# Side-chain substitutions in a minibinder against a cupin domain

Our target is a cupin type-2 domain-containing protein from Actinomycetes.

Target sequence: MSVVVRPVVHGMHGARFESFVAPSRGSAELCAWRTVLESEQIGTAHRVDREEVFLVLTGGPECELDGRRHTLAAGSVVHVPAGSRVRLDNPGSAEATVWVTAPAGLTAVTDSGETITPPWAR

Starting binder sequence: MTRAEAEARLLRAAERVDREGNDEAYFLLYQALRARRRHGRLSPEQKAIARRHYDGFVRHYPSYKGLYERLLQ

Folding the sequences together gives this model.
């Protein structure tokens, strides 16, 4: 289906991931999802084996990318290179939503070495 | 989650911070403190745990300094 109205919803580490595009839903190369961070929600740092693009839709999340902190706003775009360490936080009082586009089938590794195979990218 | 489960989670998170001291450990500590706070104010012992890890937490999550302090009230 080329027009996606209702995503598949996944939860991980207290964040919500709304998957719109993924191989399990017919894509060949891309996945795309909306990350939803509740107010005051804290993130977990990870490294992703593929590059990602973030587009902030709402709110003012904070992004730490390779040790540098960036306060974002609606319309902000972040390019996350493959292998970079990234963390999305929402220390503010409003919900933040971030659109993510990335290659399908990506995996992530946390600081503790735990491998994550995001279901929203498959 | 019961109060007892939240208290046990907090102790495990604190132990992990002592062992690992990384972003993930401090993330788990913050989440455990929030979960415990839903059952009322922290006990004096639990506040002592949170205070002991304050400087490390703020080092990893500086924008959450005020939010962490609020959990100790």
């Amino acid at each position: 289906m080329s027009v996606v109205v209702r995503p598949v919803v996944h939860g991980m580490h207290g964040a919500r991931f709304e998957s719109f595009v993924a191989p399990s839903r017919g894509s060949a190369e891309l996945c795309a999802w909306r990350t939803v961070l509740e107010s005051e929600q804290i993130g977990t740092a990870h490294r992703v084996d593929r590059e990602e693009v973030f587009l902030v839709l709402t709110g003012g999340p904070e992004c730490e990318l390779d040790g540098r902190r960036h306060t974002l706003a609606a319309g902000s775009v972040v390019h996350v290179p493959a292998g970079s360490r990234v963390r999305l936080d929402n220390p503010g009082s409003a919900e933040a939503t971030v659109w993510v586009t990335a290659p399908a089938g990506l995996t992530a590794v946390t600081d503790s070495g735990e491998t994550i195979t995001p279901p929203w990218a498959r | 989650m019961t109060r007892a489960e939240a208290e046990a989670r907090l102790l495990r998170a604190a132990e992990r911070v002592d062992r690992e001291g990384n972003d993930e450990a401090y993330f788990l500590l913050y989440q455990a403190l929030r979960a415990r706070r839903r059952h009322g104010r922290l006990s004096p012992e639990q506040k002592a745990i949170a205070r002991r890890h304050y400087d490390g937490f703020v080092r990893h999550y500086p924008s959450y300094k005020g939010l962490y302090e609020r959990l100790l009230q």

Every structure and outcome we discuss is computed, with nothing measured at the bench.

## 1. R34→Q

We begin in the binder's second helix. Modeling suggests that R34→Q greatly loosens binding relative to the parent, our best design so far and here the starting sequence. R34 only grazes target S39, E40 and Q41, yet the glutamine design cannot be placed reliably on the target. Such light contacts don't explain so large a loss. We keep arginine.

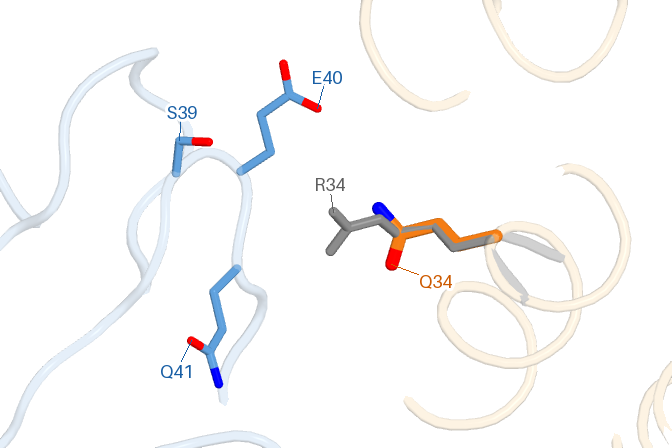
R34→Q overlaid on the parent's pose, with the old side chain gray, the new one orange, and target S39, E40 and Q41 blue. These views use one predicted model apiece and draw its polar contacts as dashes; only those that persist from model to model count as bonds in the text.

## 2. D23→Q

For D23→Q, in the same helix, the predicted verdict is unfavorable. The aspartate rests against target A45 and forms salt bridges with R85 and R87, though the target's acidic E64 and D111 are also close. Glutamine yields no convincing complex. Presumably the attraction to the arginines outweighs the repulsion, and D23 stays.

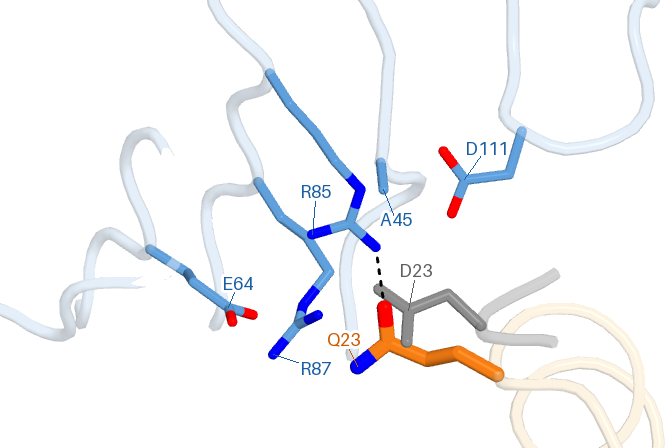
D23→Q among target A45, E64, R85, R87 and D111.

## 3. Y61→Q

Now to the loop after the binder's third helix, where predicted binding under Y61→Q is impaired. The tyrosine lies against target I42, R87 and D89 and hydrogen-bonds to the backbone of G43. With glutamine the binding geometry becomes uncertain, perhaps because a flexible amide cannot match tyrosine's shape and reach. The parent stands.

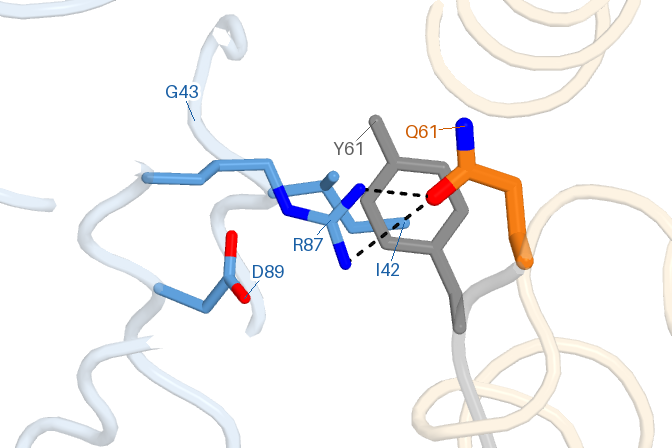
Y61→Q beside target I42, G43, R87 and D89.

## 4. Y61→F

According to the prediction, the Y61→F design binds worse than the parent. Only the hydroxyl is removed, and still no dependable pose emerges. We can infer that the ring alone is insufficient, possibly because the bond to target G43 helps seat this parent's loop. We retain tyrosine.

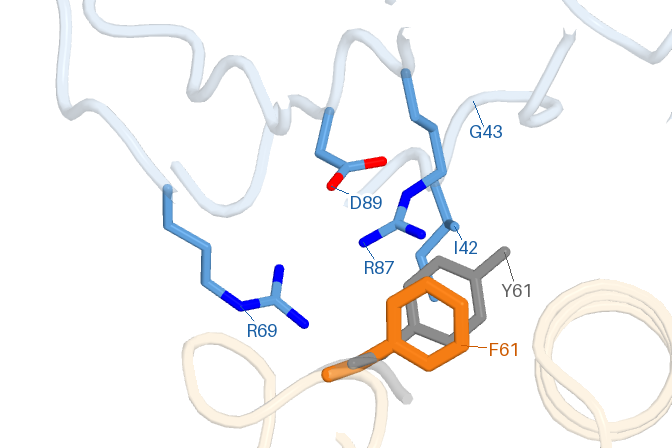
Y61→F with target I42, G43, R69, R87 and D89.

## 5. Y64→F

So, Y64→F, further along that loop, versus the parent: the new design is predicted to bind tighter. Tyrosine sits against target E40, Q41, I42, D89 and P91, hydrogen-bonding to the backbones of Q41 and N90. Phenylalanine gives up those bonds but touches all the same residues. Elsewhere, binder R34 gains a hydrogen bond to the backbone of target E40, and binder Q31 loses its packing against target I42.

A buried hydroxyl must repay the cost of shedding water, and this one may not. We carry F64 forward.

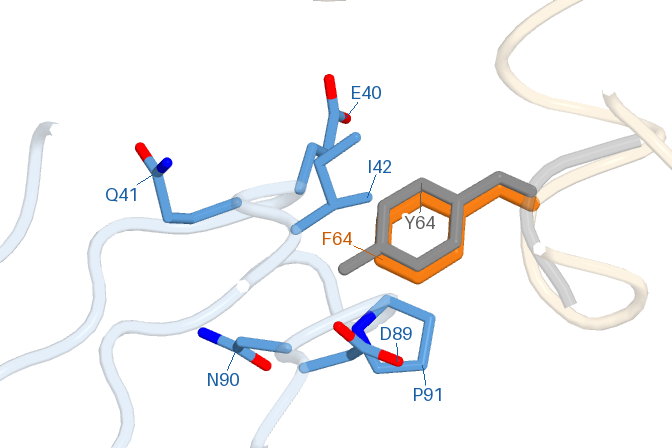
Y64→F amid target E40, Q41, I42, D89, N90 and P91.

## 6. L67→E

Carrying L67→E in its fourth helix, the binder is expected to attach far less firmly. Leucine leans on target E40 and P91, while the glutamate design finds no trustworthy placement. A likely problem is putting a negative charge right beside the target's E40. We drop this substitution.

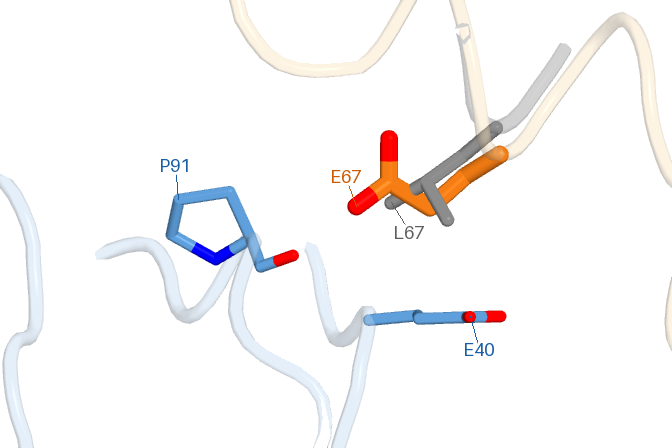
L67→E next to target E40 and P91.

## 7. L67→A

The modeled complex suggests that L67→A tightens binding greatly. Alanine still meets target E40 but no longer reaches P91. Meanwhile, binder D23 loses its close approach to the like-charged target D111, and binder P62 loses contact with target R69. A small, helix-friendly side chain may let the surfaces settle together more comfortably. A67 joins F64 in the parent.

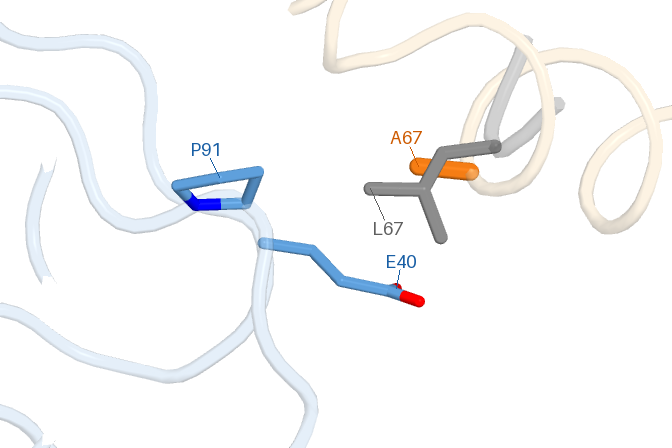
L67→A next to target E40 and P91.

## 8. A67→Y

Looking at A67→Y, the computed verdict is strongly unfavorable. Tyrosine contacts target E40 and P91 and adds hydrogen bonds to the backbones of P91 and G92. But binder R34 loses its bond to the target's E40 backbone, and binder D23 gains a salt bridge to target R87 while nearing the acidic E64 and D111. Bulk here seems to shift the wider interface, at a cost the new bonds don't cover. Alanine stays.

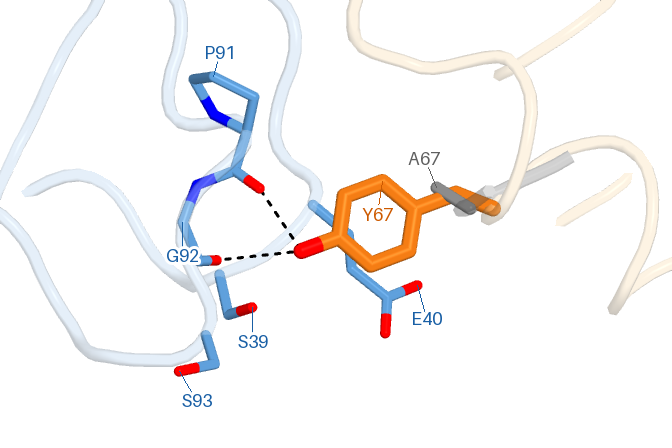
A67→Y with target S39, E40, P91, G92 and S93.

## 9. Y30→N

Back in the second helix, predicted binding under Y30→N is severely impaired. In this parent, Y30 hydrogen-bonds to the backbone of target E40 while covering I42. The asparagine design has no well-defined pose, and its side chain is probably too short to do both jobs. We keep Y30.

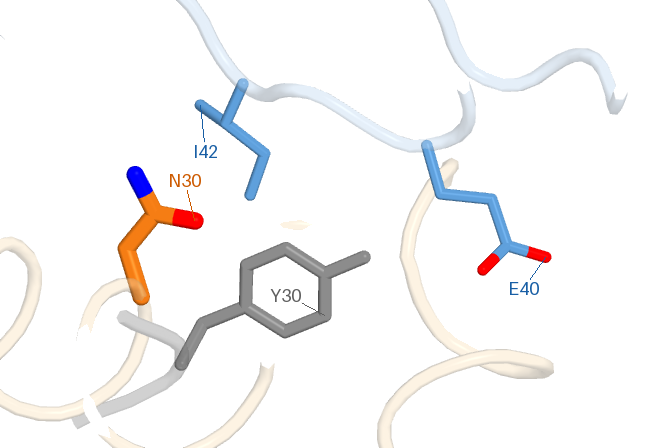
Y30→N overlaid on the parent's pose, with target E40 and I42.

## 10. Y61→D

The prediction has the loop substitution Y61→D binding far worse than the parent. Tyrosine now rests on target I42 and R87. Aspartate still touches I42 and forms a salt bridge with R87, and binder R34 gains another with target E38. Evidently these charge pairs cannot replace tyrosine's broad, hydroxyl-tipped ring, which we retain.

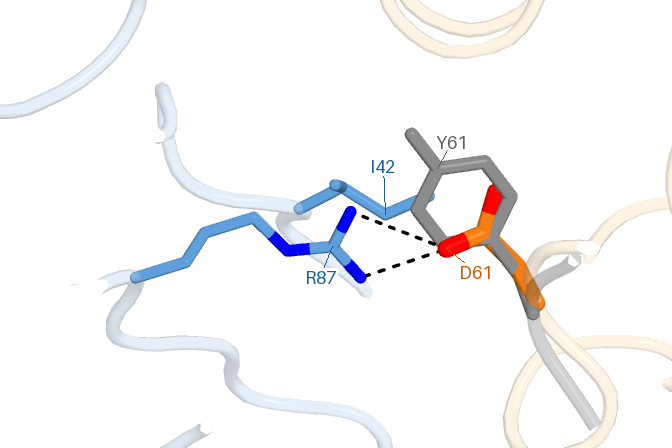
Y61→D beside target I42 and R87.

## 11. E24→D

Next, E24→D in the second helix: against the parent, predicted binding is weaker. Glutamate merely brushes target S112, whereas the shorter aspartate puts its charge near target D111. Binder R34 also trades its bond to the target's E40 backbone for a salt bridge with E38. Either the repulsion or that trade could be responsible. E24 remains.

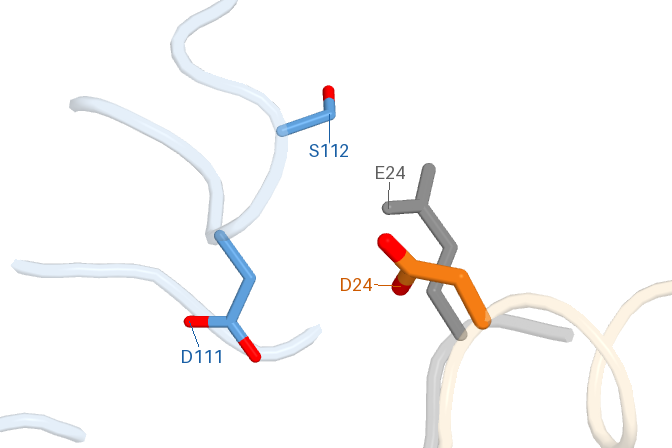
E24→D near target D111 and S112.

## 12. F27→R

With F27→R, one turn along the helix, the binder is expected to attach more firmly. Both side chains lie against target I42, arginine presumably using its hydrocarbon stem. The new contacts are elsewhere, at target R69, which gains a backbone hydrogen bond with binder H60 and contact with binder P62. Positive charge may suit this fairly acidic site, but R27 shows no salt bridge to confirm that. We carry R27 forward.

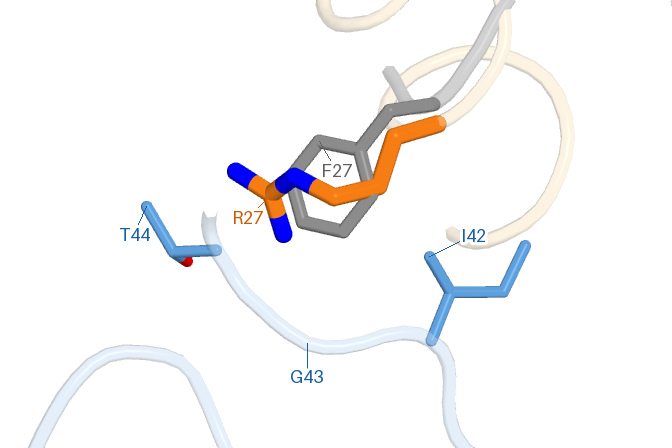
F27→R alongside target I42, G43 and T44.

## 13. Y30→K

The model suggests that Y30→K, also in the second helix, loosens binding sharply. Tyrosine's bond to the target's E40 backbone and its contact with I42 disappear. Lysine instead forms a salt bridge with target E38, bonds to the S39 backbone and touches E40.

The rearrangement spreads. Binder D23 and R34 gain salt bridges and Y26 reaches target I42, but binder F57 leaves I42, and binder R34 and H60 lose their backbone bonds to target E40 and R69. Lysine appears to draw the binder into a poorer fit, so tyrosine stays.

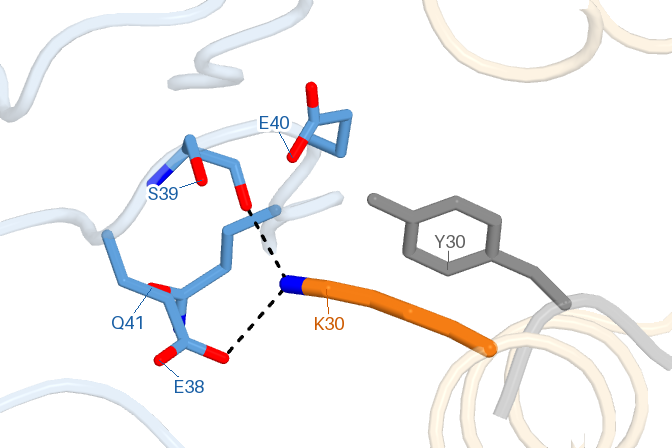
Y30→K with the parent overlaid on the new pose, showing target E38, S39, E40 and Q41.

## 14. R59→K

For R59→K, in the third helix, the predicted verdict is about neutral. Arginine only skims target R69, and lysine makes no lasting contact. That fits a charge-preserving swap at the edge of the interface. We leave the parent unchanged.

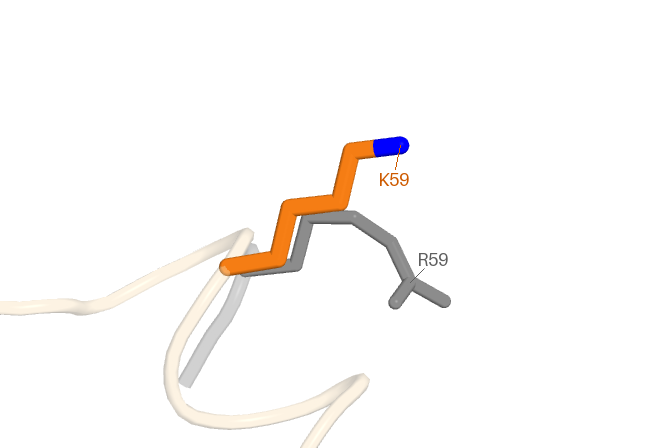
R59→K, with no target residue close enough to draw.

## 15. Q31→K

Modeled binding under Q31→K, in the second helix, is essentially preserved. Glutamine has a glancing contact with target I42, and lysine an equally faint one with target H13. Neither seems to contribute much, and we stay with Q31.

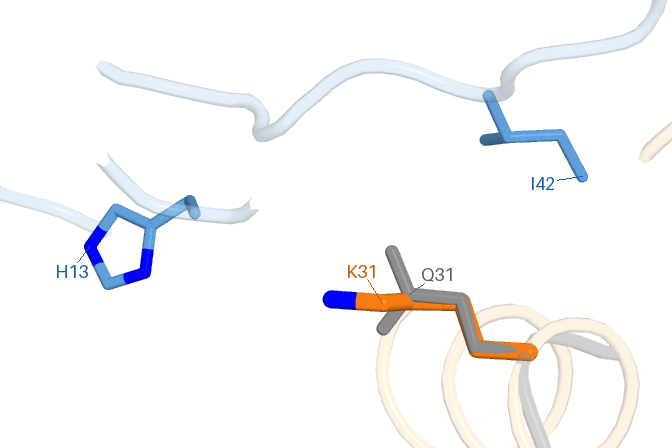
Q31→K with target H13 and I42.

## 16. F64→Q

According to the prediction, the loop substitution F64→Q leaves binding far worse than the parent's. Phenylalanine spans target E40, Q41 and I42 along with D89, N90 and P91. Glutamine holds on to only I42 and P91, suggesting that it takes a broad ring to bridge these two stretches. We keep F64.

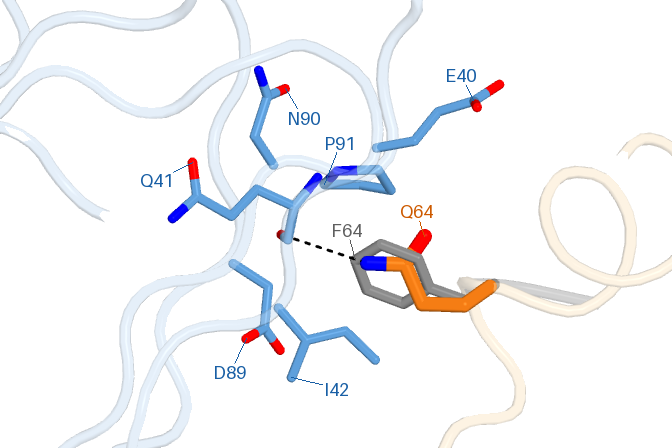
F64→Q amid target E40, Q41, I42, D89, N90 and P91.

## What this target wants from a binder

The best design overall carries F27→R + Y64→F + L67→A and is predicted to bind far better than the start.

Final binder sequence: MTRAEAEARLLRAAERVDREGNDEAYRLLYQALRARRRHGRLSPEQKAIARRHYDGFVRHYPSFKGAYERLLQ

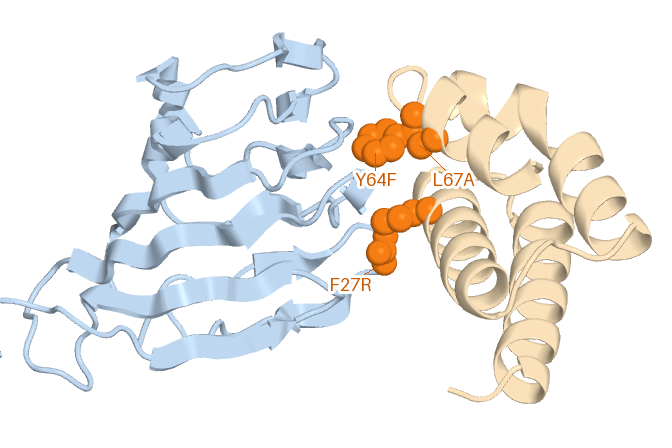
The whole final complex, with the target pale blue, the binder pale orange, and side chains that differ from the start as orange spheres.

The predictions favor aromatic rings gathered around target I42. On the binder, that means tyrosine at 30 and 61 and phenylalanine at 64, with F57 alongside. Judge each hydroxyl separately, since removing it helps at 64 and hurts at 61.

Around that core, they favor alanine at binder position 67, arginine over phenylalanine at 27, aspartate at 23 facing target R85, and arginine at 34 reaching the target's S39 and E40 backbone. Binder S63 and R70 add polar contacts to target E62 and E40, respectively, though no substitution tests them. Binder positions 31 and 59 tolerate lysine.

They disfavor bulk or negative charge at 67, a shorter acid at 24, and trading the rings at 30, 61 or 64 for polar or charged side chains, even when new salt bridges appear. On this surface, predicted binding seems to depend more on overall fit than on extra polar bonds.